The target is a TetR-like C-terminal domain-containing protein from Bacillales, and the sequence used here may cover just one domain. Its binding site is mostly helical and rich in aromatic side chains, with polar and positively charged residues among them.

Target sequence: MMKITHFSSICASSSDLDFIDANVIWFEYLKSNYSFFSTLLKSKGAPYFRSRFLEFVIEELKDEVNVNEGKNQGLNKDIIIQFLGAAIVGIVESYFTNELNEPSRVVAEQVGILLERNL

Starting design, a 65-residue minibinder: QFPLLFDFFSSKELIEMLEQIKKAADADDPEGVFDEDLDELLDYLKRNPGVTEEEAFEFFRERRQ

The two are predicted to dock like this:
């Protein structure tokens, strides 16, 4: 069984993948399991799942944000991480609850572009 | 790097997550029914602790008609 950390390490060690391509792969994985995530996000348990998912996304973003130099210099790190994390979770929820009807590849590519522009 | 979150679930982690989601749902609406297909997946995982994430999701897809 392949663990999340193993897959993430494969992506990290492959410097050929850019942010956009990695995000497309991620969204296509979600789409391949659409019935599960749609059912989960439409269920009465969705608020708990959303909170756990947000916690995970925030933790992953901590290593990607630099507030000491560059475009985010001087920003509060917690604010930018929460901002981006909430946006990612909101888009995922909208996609899987049919509130956002764009093809998964388009959604993934544009989320990747937005992340690259803000990290 | 942005990791692929949903490749991360072992069957054990998926069981734990589903149990917590069900507990939260029941606390919010005790008279409501949690999703039957999710309950069936949870039972499947508990009976088959060696299944992979892919096998678990395949089981769920086959139950959704």

All structures and outcomes here are computational predictions, and none has been tested in the laboratory. Each mutant is made from and compared with the working design, the best one up to that point.

The first mutant is F60I, in the binder's third helix, where the phenylalanine rests against target S35, F36 and T39. It is predicted to diminish binding and is set aside. No reliable bound arrangement emerges, but the shorter, branched isoleucine probably covers this patch less well than a flat ring.

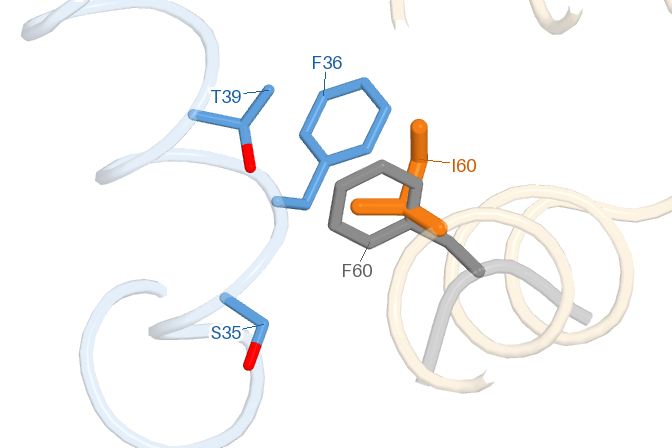
F60I beside target S35, F36 and T39, with the old side chain in gray, the new one in orange and target residues in blue. These views use one predicted model apiece and draw its polar contacts as dashes; the text counts only contacts that most of the models share.

F57I changes a ring one turn earlier in that helix, which touches target N33 and F36. Predicted affinity is far lower, and the mutant cannot be placed with confidence. Aromatic packing against target F36 may be lost.

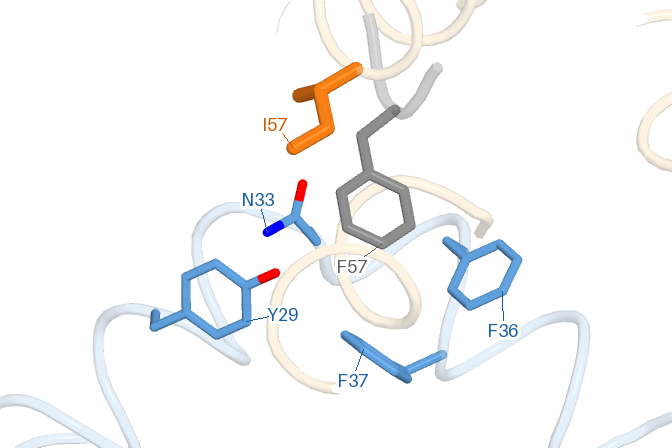
F57I overlaid on the working design's pose, with target Y29, N33, F36 and F37.

F57S puts a small polar side chain in place of the same ring, next to target N33 and F36. This is predicted to diminish binding sharply. The complex is again uncertain, and serine presumably leaves the ring's space largely unfilled.

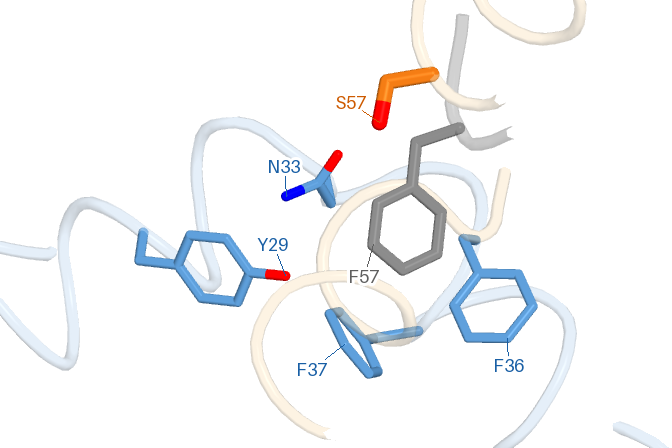
F57S superimposed on the working design near target Y29, N33, F36 and F37.

P3E alters the binder's N-terminal loop at a proline that has no consistent contact with the target. Predicted affinity is lower, so proline stays. With no dependable pose for the mutant, contacts do not explain the result.

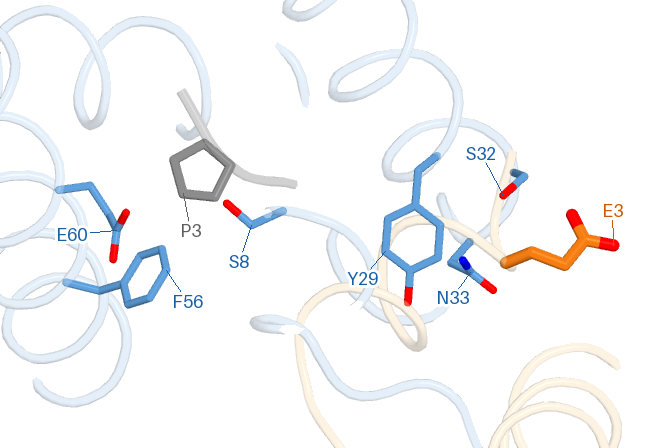
P3E laid onto the working design's pose, with target S8, Y29, S32, N33, F56 and E60.

F57L swaps the ring against target N33 and F36 for leucine. It is predicted to diminish binding, though less severely than isoleucine or serine. Its placement is unresolved, but leucine is hydrophobic and comfortable in a helix, so it may be a partial substitute for phenylalanine.

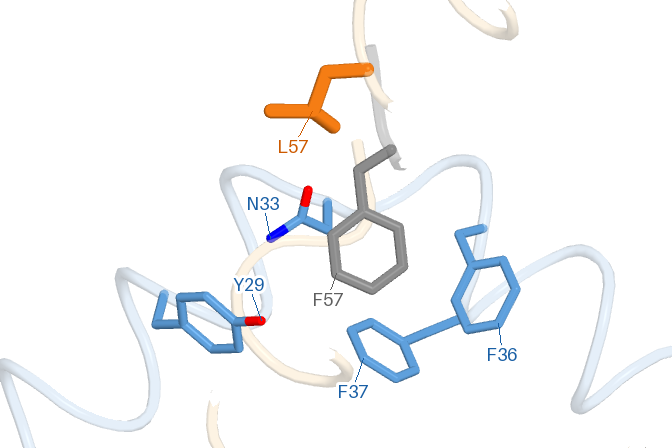
F57L overlaid on the working design beside target Y29, N33, F36 and F37.

F60R introduces a positive charge where the binder's ring meets target S35, F36 and T39. Predicted affinity is much lower, and the starting sequence remains the working design. There is no trustworthy pose, but the larger loss than with isoleucine suggests that this patch prefers a nonpolar partner.

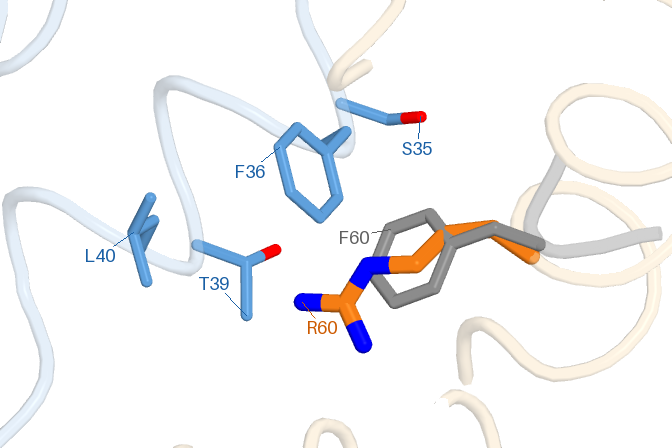
F60R placed on the working design's pose, with target S35, F36, T39 and L40.

F8M replaces a phenylalanine in the binder's N-terminal loop that touches target F56. It is predicted to boost binding and becomes the working design. Methionine reaches target F37 and F53 as well as F56, and binder E53 now also packs against target Y29. A flexible, unbranched chain probably fits between these rings more easily than another rigid ring.

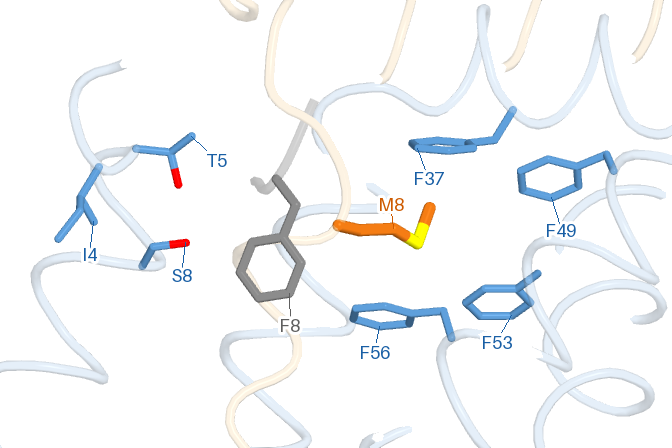
F8M among target I4, T5, S8, F37, F49, F53 and F56.

L38W enlarges a residue in the binder's second helix that lies against target F36, T39 and L40. Predicted affinity is far lower, and leucine is retained. Tryptophan touches the same residues, and new contacts appear elsewhere, including binder F9 with target R52, but binder F60 loses target S35. The bulky indole may crowd its neighbours, a reminder that added contacts need not mean a better fit.

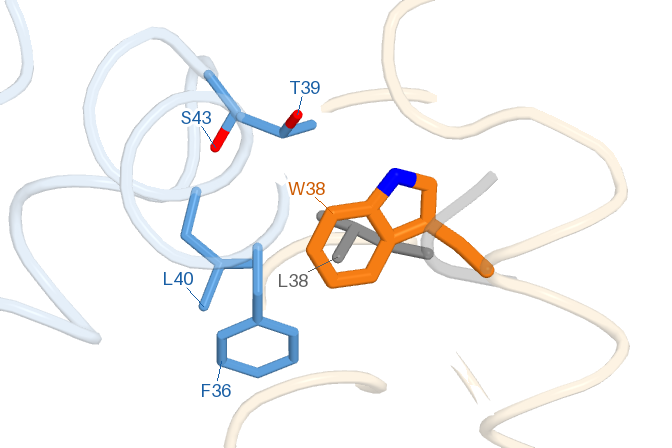
L38W beside target F36, T39, L40 and S43.

F57I is now tried with M8 present, again replacing the ring by target N33 and F36. It is predicted to diminish binding greatly, and no clear pose results. The loop replacement apparently does not ease the need for phenylalanine here.

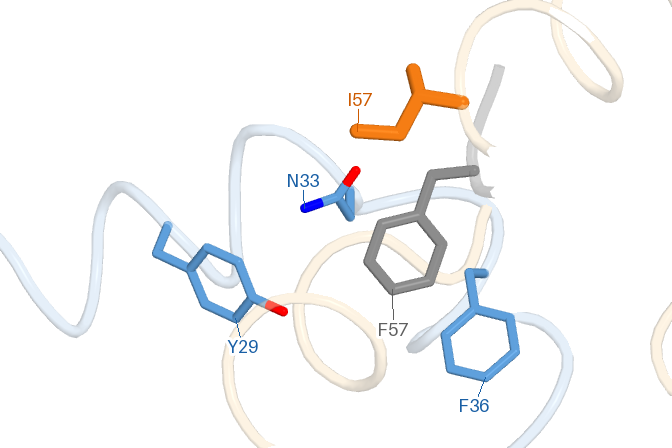
F57I superimposed on the working design, with target Y29, N33 and F36.

P3S replaces the loop proline, which in the current working design touches target E64. Predicted affinity is much lower, and the mutant has no well-defined position on the target. Since glutamate also fared poorly, proline's restricted backbone may help to shape the loop.

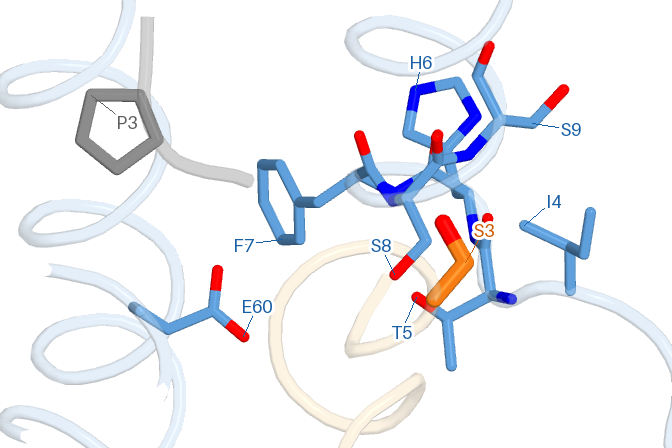
P3S overlaid on the working design near target I4, T5, H6, F7, S8, S9 and E60.

F34T changes the loop between the binder's first two helices, where the phenylalanine lies against target K44. The replacement is predicted to diminish binding strongly and is dropped. The modelled complex is unreliable, but threonine may be too small to cover the lysine's hydrocarbon stem or to support the binder's own fold.

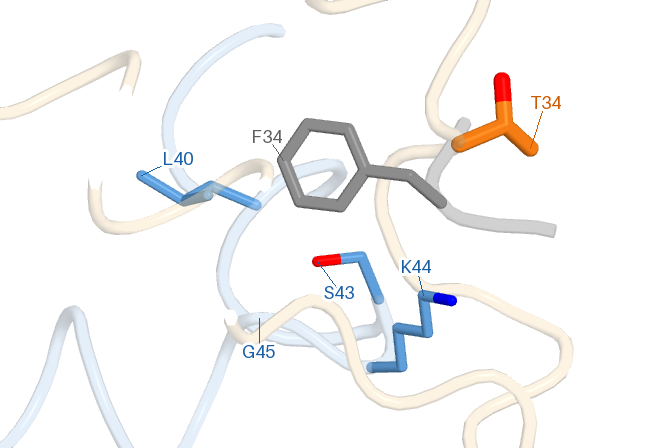
F34T laid onto the working design's pose, with target L40, S43, K44 and G45.

D7Q removes a negative charge from the binder's N-terminal loop, at a residue with no lasting target contact. Predicted affinity is higher, and the working design becomes F8M+D7Q. Glutamine only grazes target K3, T5 and F56, but the binder shifts. Its M8 gains target Y29 and its D28 gains target K44, while its F2 leaves target F19 and its L38 leaves target F36. The benefit may come more from this repositioning than from glutamine's own contacts.

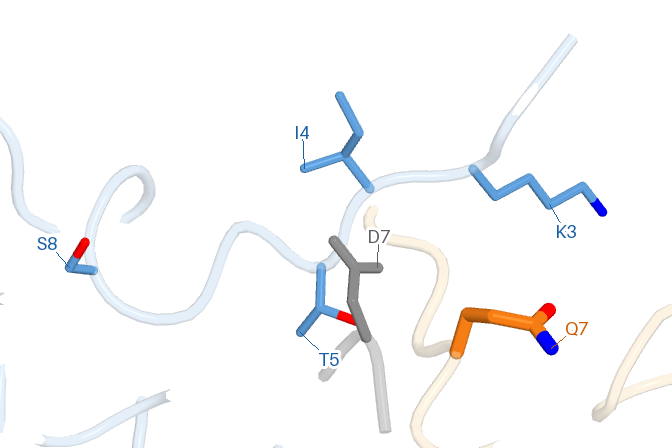
D7Q near target K3, I4, T5 and S8.

M17I lies in the binder's first helix, where methionine contacts target Y48, F49 and R52. It is predicted to boost binding and is carried forward. Isoleucine has the same partners, so the contacts alone do not explain the gain. Its less flexible side chain may give up less freedom on binding.

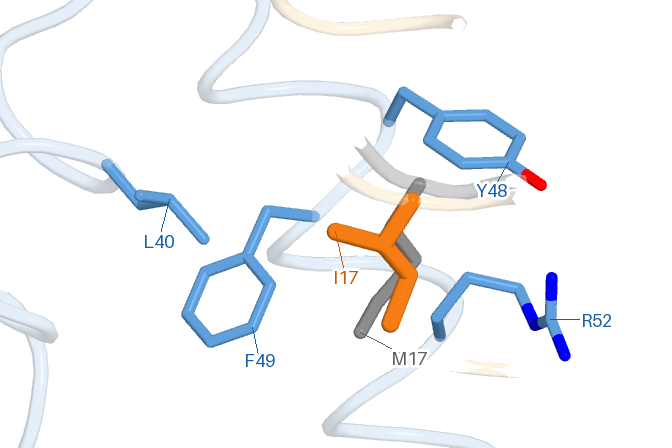
M17I with target L40, Y48, F49 and R52.

R64K keeps the positive charge near the end of the binder's third helix, where arginine hydrogen-bonds to target S35 and T39. Predicted affinity is lower, so arginine stays. Lysine only brushes those residues, although binder D35 gains contact with target T39. Its single amino group probably cannot bridge them as arginine's broad guanidinium group does.

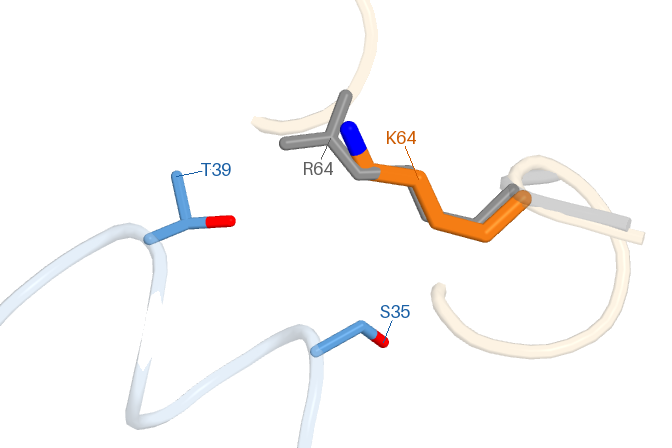
R64K beside target S35 and T39.

E53L replaces a glutamate in the binder's third helix that both packs against and hydrogen-bonds to target Y29. It is predicted to diminish binding steeply and is not kept. Leucine finds no stable partner on the target. Binder M8, A24 and R64 also lose target W26, K44 and S35, respectively, while binder F6 and D35 gain target F7 and T39. The hydrogen bond to the tyrosine likely helps to align the wider interface.

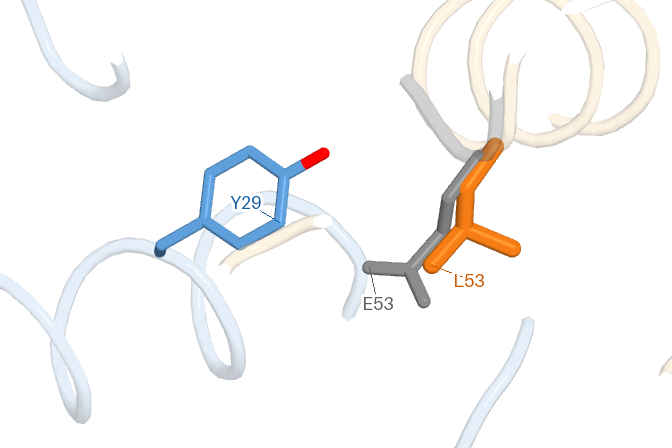
E53L next to target Y29.

G50V changes the loop before the binder's third helix, at a glycine with no persistent target contact. Predicted affinity is far lower, and glycine is kept. No convincing pose is available to explain this, but the turn may need backbone angles that valine cannot readily adopt.

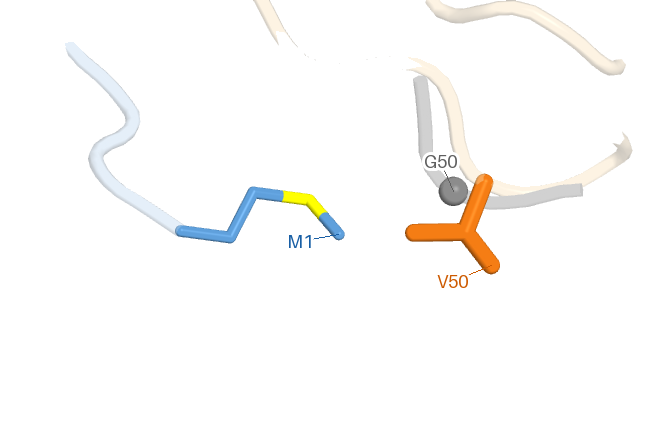
G50V overlaid on the working design's pose, with target M1.

The best design overall is D7Q+F8M+M17I, with a confidently modelled interface and far higher predicted affinity than the start.

Final sequence: QFPLLFQMFSSKELIEILEQIKKAADADDPEGVFDEDLDELLDYLKRNPGVTEEEAFEFFRERRQ

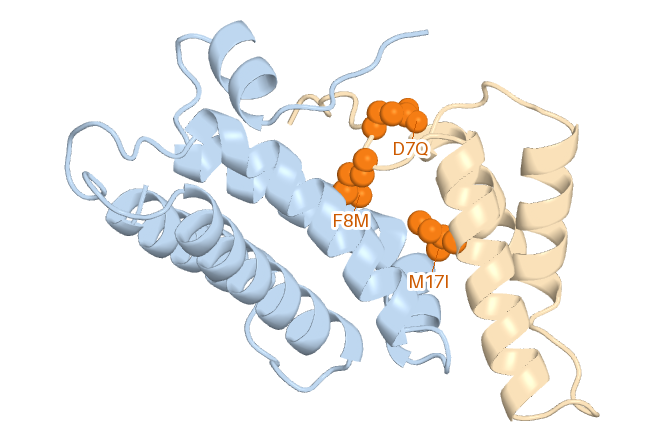
The whole final complex, with the target in pale blue, the binder in pale orange and the side chains that differ from the start as orange spheres.

Against this target, the predictions favor hydrophobic side chains shaped to each aromatic patch. The binder does best with flexible methionine at position 8, among target W26, Y29, L30, F37, F53 and F56, and with isoleucine at 17, against target Y48, F49 and R52. Phenylalanines at binder positions 57 and 60 cover target F36 and its neighbours, while leucine at 38 suits target T39 and L40. Binder L4, F6 and F9 extend the modelled packing, though they were not varied.

Among polar contacts, the predictions favor binder E53 for hydrogen bonding to target Y29, and binder R64 for target S35 and T39. Binder E13 and E16 form salt bridges with target R52, and binder R61 hydrogen-bonds to target N33, but their importance is untested. In the binder's loops, the predictions prefer glutamine to aspartate at position 7 and favor keeping P3, F34 and G50. They argue against trading the third helix's interface rings for aliphatic or polar side chains, putting tryptophan at 38, or giving up the hydrogen bonds at 53 and 64.